The target was a bacterial Rieske domain-containing protein.

Target sequence: MDHVKMAHVSEFQEERYKTITLLGRHIGIFRRDDGSFFAVEISCKHQGANLLAGYHGGTIVACPRHYWQYDLESGHCLNHESVPLRHYGVRREGDDILVTITPVD

Starting nanobody, numbered sequentially along its chain: QVQLVESGGGLVQPGGSLRLSCAASGFTSDHTYLYHMGWFRQAPGQGLEAVAAISGADGKAYYADSVKGRFTISRDNSKNTLYLQMNSLRAEDTAVYYCAAEVVDPYDPGRPRIYWGQGTLVTVSS

Here is the predicted structure of the unmutated complex.
């Protein structure tokens, strides 16, 4: 899988996350408590709303439109039948954070 | 089979401009669409970097912070051609620029495929 540099670890000192776009898709890069990272799509599977609207932390988010709830780490929708949010591979090269161009799951 | 052909690279002085083109062809399915197209670049000894993208759904453009205000992505749907207008070029813009297209397969719409061009070299040097 090809990787693209999308972030630097210094960007996650105050905020535990960064939003990026990759080929027009909206992706969140999140730092875990142990210092590892994961990347997941952040558009609601229902109508594409921003799942991080008003986000302040944690791994459970709710879509602002129809309150579809997702676990960002697993990608699963918790209160509706839905395909899960797709994850992107994350690799560190020194302090650079690289993300795969296509989903890995 | 989708094919992407880039053109427009070359040698340019700092502060100059170039326009890259990427022509897409080779569609074999009635319902295969170019959903998103974008430009990536790789400078010597560096990893691949996303430069700009444009959504096929609503035409919204996205840019890396390093190129905002200097580069403009656009798409001519009638010609299936993607453009990157690069203004105020700097030495750090020197790279091979790659066109990429995300294609939706109607038989597997959850797993888009990415097609790549062969790249076009942009050198910004006095």
């Amino acid at each position: 899988m090809d990787h693209v540099k999308m972030a630097h670890v210094s960007e996650f000192q105050e905020e535990r996350y960064k939003t990026i776009t990759l080929l027009g898709r909206h992706i969140g890069i999140f730092r875990r408590d142990d210092g590892s990272f994961f990347a997941v799509e952040i558009s609601c599977k229902h109508q594409g709303a921003n799942l991080l609207a008003g986000y302040h932390g944690g791994t459970i988010v709710a879509c602002p439109r129809h309150y579809w709830q997702y676990d960002l780490e697993s990608g699963h929708c918790l209160n509706h039948e839905s395909v899960p949010l797709r994850h992107y591979g994350v690799r560190r090269e020194g302090d650079d954070i690289l993300v795969t161009i296509t989903p890995v799951d | 089979q989708v094919q992407l052909v880039e053109s427009g690279g070359g040698l340019v002085q700092p502060g100059g401009s170039l326009r890259l083109s990427c022509a897409a062809s080779g569609f074999t399915s009635d319902h295969t669409y170019l959903y998103h197209m974008g430009w990536f670049r790789q400078a010597p000894g560096q990893g691949l970097e996303a430069v700009a993208a444009i959504s096929g759904a609503d035409g919204k453009a996205y840019y890396a912070d390093s190129v905002k205000g200097r580069f403009t992505i656009s798409r001519d749907n009638s010609k299936n051609t993607l453009y990157l207008q690069m203004n105020s070029l700097r030495a750090e813009d020197t790279a091979v620029y790659y066109c990429a297209a995300e294609v939706v397969d109607p038989y597997d719409p959850g797993r888009p495929r990415i097609y790549w061009g062969q790249g076009t070299l942009v050198t910004v040097s006095s």

All structures and binding outcomes below were computed, and none was measured.

## Variant 1

The calculation favored Y62N+G110W over the starting design. In the binder's CDR3, G110 had offered only a backbone hydrogen bond to target R86. Tryptophan kept that bond and laid its broad ring against target K45, V83, P84 and R86. In CDR2, the smaller N62 still touched target T21 but no longer reached G24. The added tryptophan surface seems the likelier source of the gain, though the changes were not separated. Both were carried forward.

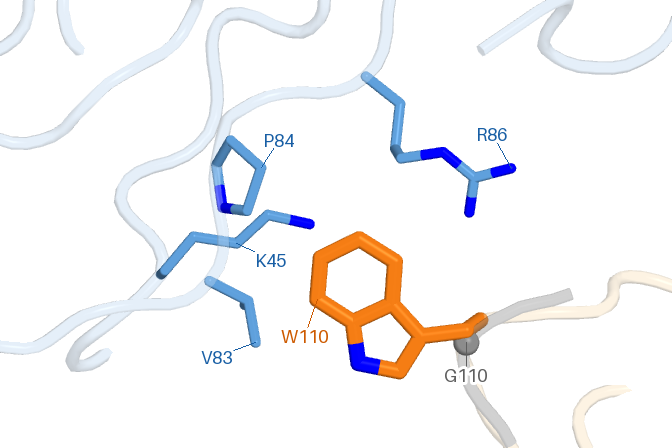
G110W beside target K45, V83, P84 and R86, with the old side chain in gray, the new one in orange and target residues in blue. Each close-up shows one of several predicted models, with close polar atoms joined by dashes; some don't hold up in repeat predictions, and the text doesn't count them.

## Variant 2

G38A+E102K was strongly disfavored against the best design so far, and no reliable complex was predicted. Binder E102, in CDR3, had formed a salt bridge with target R25, so lysine probably turned attraction into repulsion. Alanine may also have crowded the spot where CDR1's G38 grazed target L23.

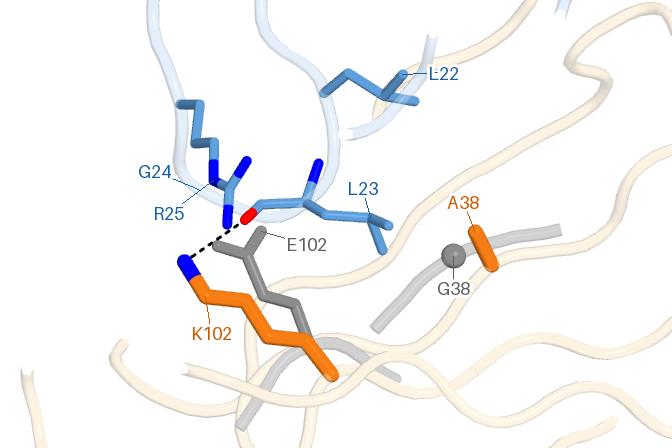
E102K and G38A with target L22, L23, G24 and R25.

## Variant 3

The CDR3 pair A101V+P112R was disfavored. Arginine gained a salt bridge to target E41 and a hydrogen bond to Y88, but brought its positive charge close to target R25 and R86, which may have outweighed those gains. Meanwhile, binder position 101 lost its faint contact with target L23, and binder E102 also came away from that leucine.

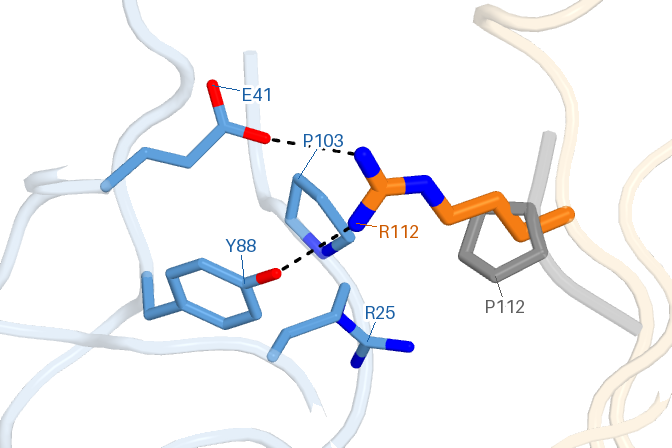
P112R among target R25, E41, Y88 and P103.

## Variant 4

H36Y+E102Y was strongly favored by the calculation. In CDR1, Y36 covered target L23 and G24 as histidine had. Binder Y102 exchanged the salt bridge with target R25 for a hydrogen bond, stayed against L23 and R25, and reached the target's T102. Aromatic rings plausibly suit this patch because they can cover both a leucine and the long side chain of an arginine.

Further along CDR3, W110 gained a hydrogen bond to the backbone of target D105, and P112 settled against target P103. This became the best design so far.

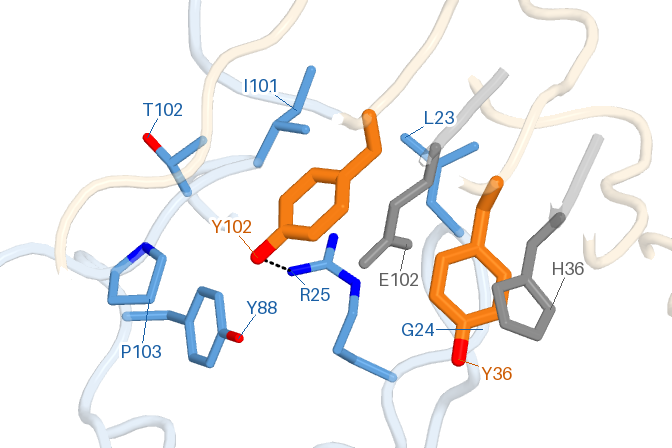
H36Y and E102Y with target residues including L23, G24, R25 and T102.

## Variant 5

The calculation strongly disfavored G38L+N62S+I114V and could not place the binder with confidence. Leucine added bulk where G38 had sat at the edge of target L23, while the other changes shortened side chains that had touched target T21 and I101. Either crowding or lost packing could have been responsible.

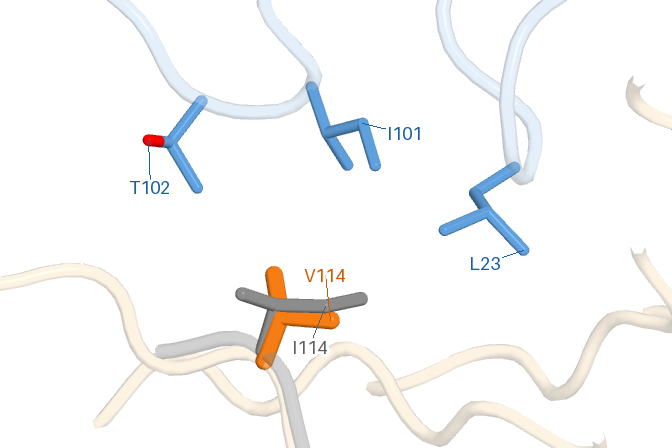
I114V, overlaid on the earlier design's pose, near target L23, I101 and T102.

## Variant 6

Y36R+Y102G was heavily disfavored, leaving no trustworthy binding pose. It removed both of the binder's tyrosines from target L23, along with the hydrogen bond to R25. Glycine had no side chain to fill the gap, and the new arginine may have been repelled by target R25.

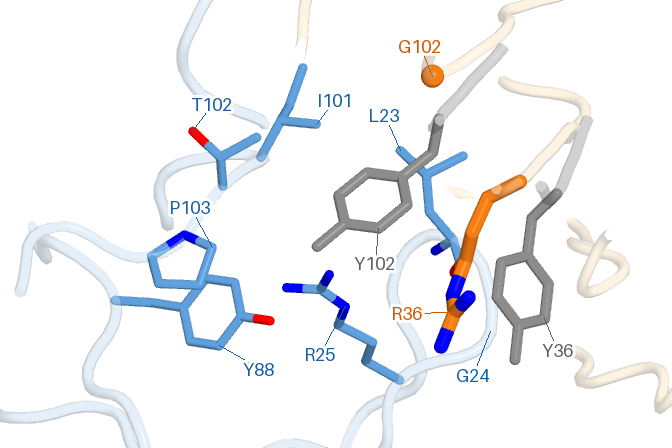
Y36R and Y102G around target L23, G24, R25 and T102.

## Variant 7

With Y36V+A53M, the design was disfavored. Valine still touched target L23 and G24, and methionine in CDR2 extended from target L23 to L22, but binder W110 lost its hydrogen bond to the target's D105 backbone. That loss, or the smaller surface of valine, may have cost more than methionine added.

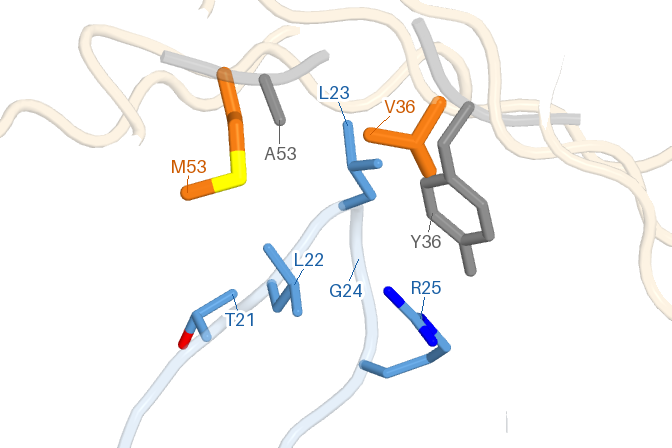
Y36V and A53M along the target stretch from T21 to R25.

## Variant 8

Y36M+I114Y was disfavored by a wide margin, and its position on the target was uncertain. Methionine replaced a rigid ring over target L23 and G24 with a flexible chain. In CDR3, tyrosine may have been too large for the space I114 had occupied against target I101.

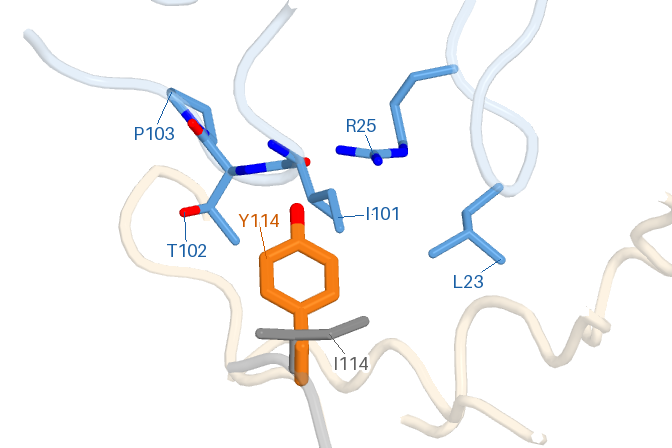
I114Y, superimposed on the earlier design's pose, with target L23, R25 and I101 to P103.

## Variant 9

The calculation strongly disfavored Y102L+W110Y. Leucine stayed against target L23 and R25, but could not hydrogen bond to R25 and no longer reached T102. Binder Y110 kept the backbone bond to target R86 and traded a bond to the D105 backbone for one to the P84 backbone. Many contacts survived, so the smaller side chains may simply have covered the surface less well.

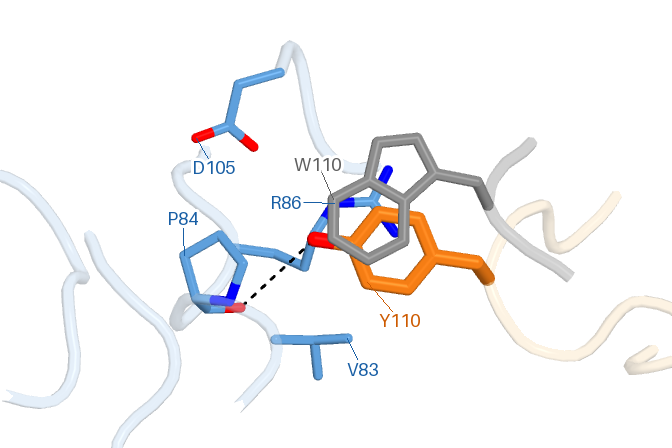
W110Y next to target V83, P84, R86 and D105.

## Variant 10

Y36F+G38A+Y102N came out heavily disfavored. Binder F36 and A38 made much the same contacts as their predecessors. N102 found a hydrogen bond to the backbone of target L23 but gave up tyrosine's packing and its bond to R25. Binder A53 also lost its packing with target L23, as did W110 with target P84 and R86. New contacts from binder Y35 and I114 apparently did not compensate.

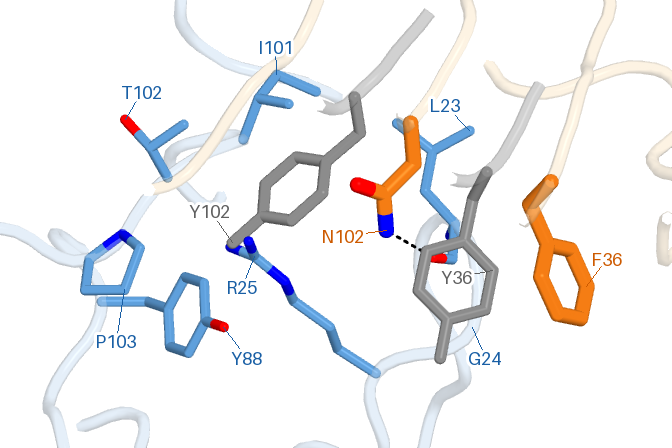
Y102N and Y36F with target L23, G24, R25 and their neighbors.

## Variant 11

N62S+Y102F was strongly disfavored by the calculation. Phenylalanine preserved the packing against target L23, R25 and T102, but lacked the hydroxyl that had bonded to R25. Serine lost hold of target T21, and binder P112 slipped off target P103. These small losses may have added up.

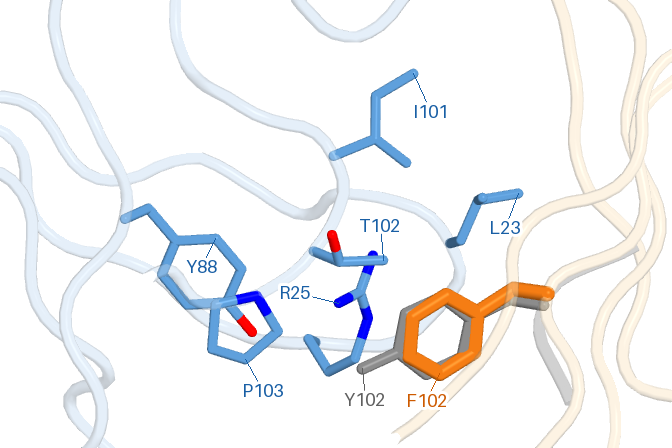
Y102F facing target residues including L23, R25 and T102.

## Variant 12

Y36T+N62D+Y102F was neither favored nor disfavored, and the best design so far was kept. Binder T36 touched target L23 but not G24, D62 maintained contact with target T21, and F102 again packed without a hydrogen bond. The hydroxyl at 102 therefore looked dispensable in this setting, which cautions against blaming the previous result on phenylalanine alone.

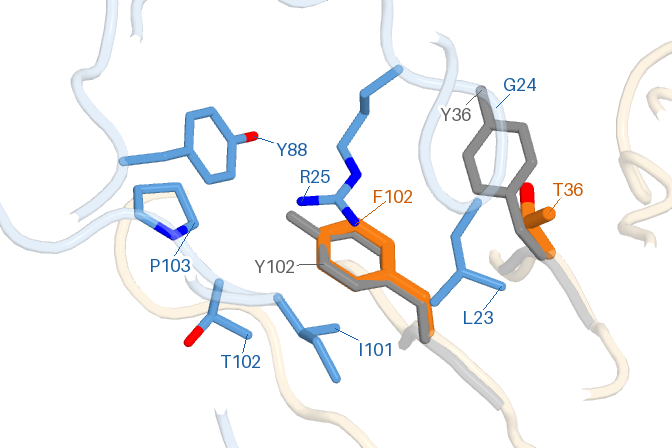
Y102F and Y36T beside target L23, G24, R25 and T102.

## Variant 13

The calculation heavily disfavored Y36D+A53V. Both new side chains touched target L23, and aspartate added a hydrogen bond to the G24 backbone. Placing a charge against a leucine is costly, however, because the charged group must shed water, and that may have mattered here. Binder W110 also lost its packing with target P84 and its bond to D105.

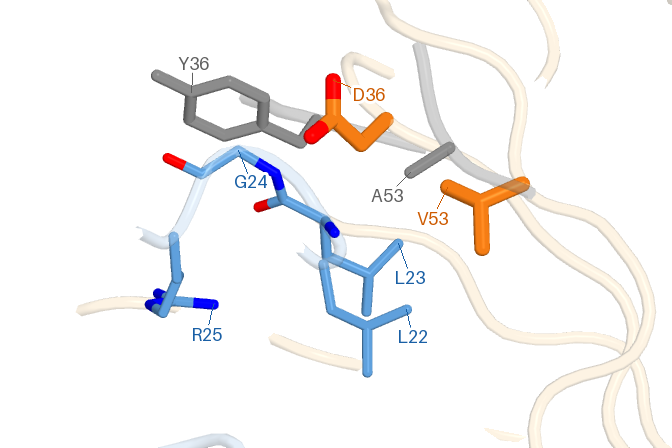
Y36D and A53V near target L22, L23, G24 and R25.

## Variant 14

W110Y+P112L was strongly disfavored, with no dependable model of the complex. Binder W110 had spanned target V83, P84 and R86, while P112 had rested on target P103. Shrinking the ring and removing proline's backbone restraint together may have unsettled this part of CDR3.

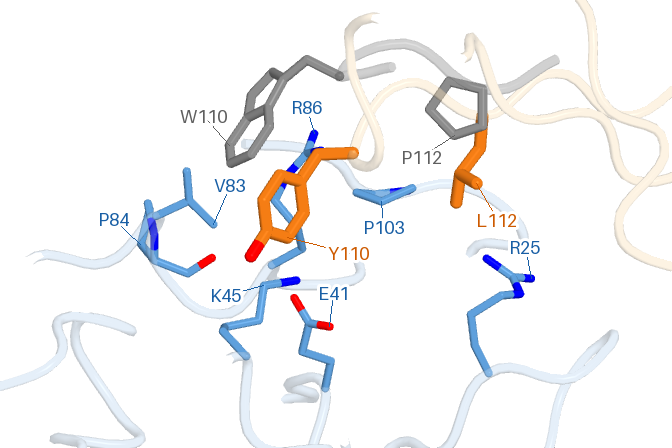
W110Y and P112L, laid onto the earlier design's pose, with target residues including V83, P84, R86 and P103.

## Variant 15

Y36V+G38N+W110R was disfavored by a large margin, and no clear binding arrangement emerged. The binder lost two aromatic side chains and gained a polar one where G38 had bordered target L23. Arginine at 110 would also have put a positive charge beside target R86, a plausible further penalty.

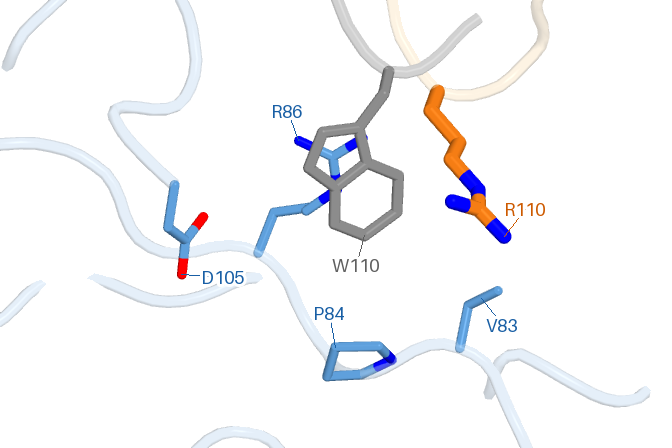
W110R with target V83, P84, R86 and D105.

## Variant 16

T28S+H31S+N62Y was favored by the calculation, and all three changes were carried forward. The restored Y62 lay against target T21, G24 and H26 and hydrogen bonded to H26. Elsewhere, binder Y36, F40 and W110 gained packing with target R25, I101 and D105, respectively.

CDR1 positions 28 and 31 had no lasting target contact before or after, so tyrosine is the most visible explanation, although the serines could have acted through loop shape. The result also hinted that Y62N had only been a passenger in the first variant.

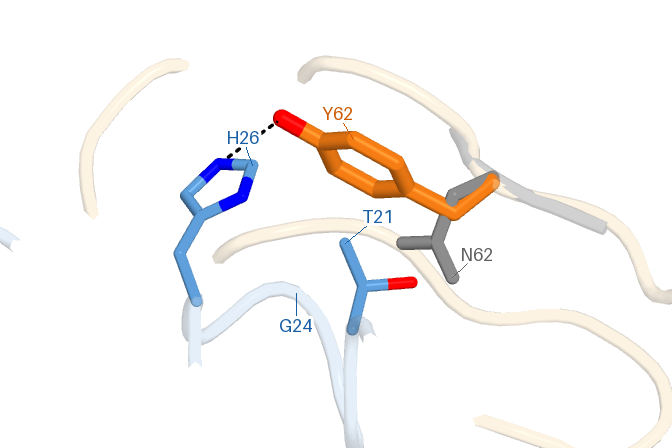
N62Y alongside target T21, G24 and H26.

## Variant 17

Against the new best design so far, A53F+Y62Q+Y102W was strongly disfavored and could not be placed reliably. Binder positions 53 and 102 had both touched target L23, so enlarging both may have overfilled the space around it. Glutamine also removed the ring that had covered target T21, G24 and H26.

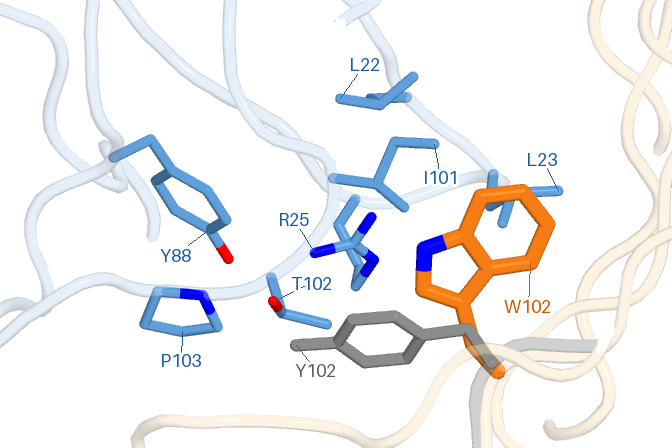
Y102W, overlaid on the earlier design's pose, among target L23, R25, I101 and T102.

## Variant 18

The calculation strongly disfavored Y102M+P112E. Glutamate formed a salt bridge with target R86 and still touched P103. Methionine, however, kept only the packing with target R25, losing L23, I101, T102 and the hydrogen bond. The new charge pair apparently could not make up for the missing ring.

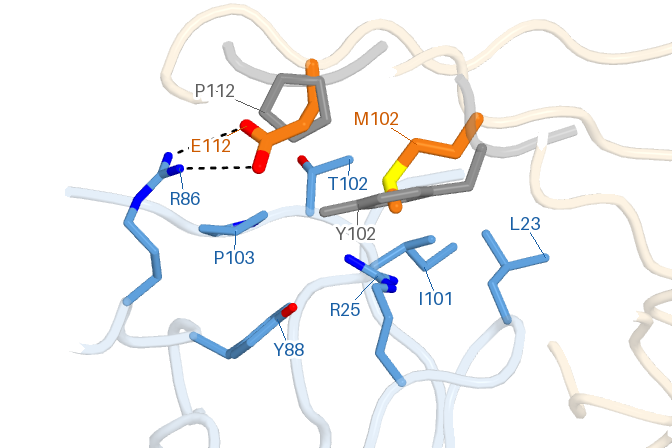
Y102M and P112E with target residues including L23, R25, R86 and P103.

## Variant 19

Y33P+Y102L+W110Y was heavily disfavored. CDR1 position 33 made no stable target contact in either form. Binder L102 lost target I101, T102 and the bond to R25, Y110 retained only target R86, and Y62 lost its bond to target H26. This echoed variant 9, suggesting that the shared pair of CDR3 changes was again the problem.

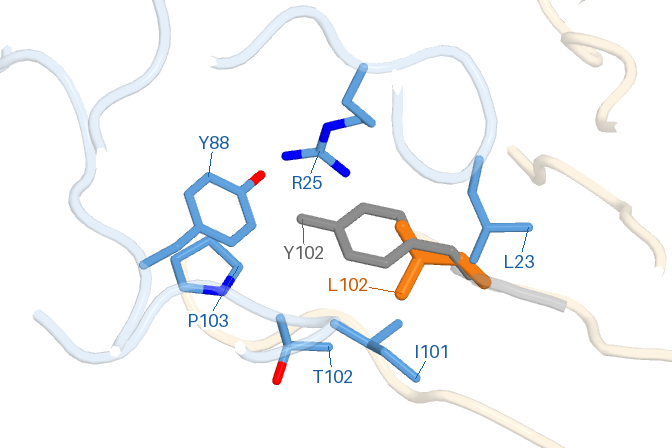
Y102L beside target L23, R25, I101 and T102.

## What the predictions favor

The best design overall was variant 16, which the calculation strongly favored over the start. It carried T28S+H31S+H36Y+E102Y+G110W, and its interface was predicted with confidence.

Final sequence: QVQLVESGGGLVQPGGSLRLSCAASGFSSDSTYLYYMGWFRQAPGQGLEAVAAISGADGKAYYADSVKGRFTISRDNSKNTLYLQMNSLRAEDTAVYYCAAYVVDPYDPWRPRIYWGQGTLVTVSS

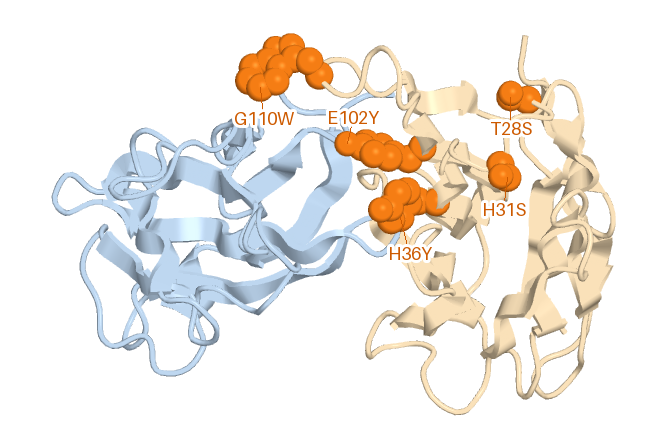
The whole final complex, with the target in pale blue, the binder in pale orange and side chains that differ from the start as orange spheres.

The predictions favored aromatic side chains around the target stretch from T21 to H26. Binder Y36 and Y102 covered target L23 and R25, while Y62 met T21, G24 and H26. At binder position 102, a tyrosine-sized ring looked best, with phenylalanine tolerated in one combination. Toward target P84, R86 and D105, the preferred residue was tryptophan at binder position 110. Since changes always came in groups, these individual preferences remain inferences.

Unchanged binder residues completed the modelled interface: A53 against target L23, P112 against P103, and I114 with framework F40 and W116 around I101. Framework L48 added a backbone hydrogen bond to target K5.

The predictions argued against enlarging binder G38 or A53, shrinking W110, replacing P112, or swapping Y102 for a non-aromatic residue. They also disfavored variants that put a charge at binder position 36 or added positive charge near target R25 and R86. Broad, close-fitting aromatic contact, supported by hydrogen bonds, fared better on this target than added salt bridges.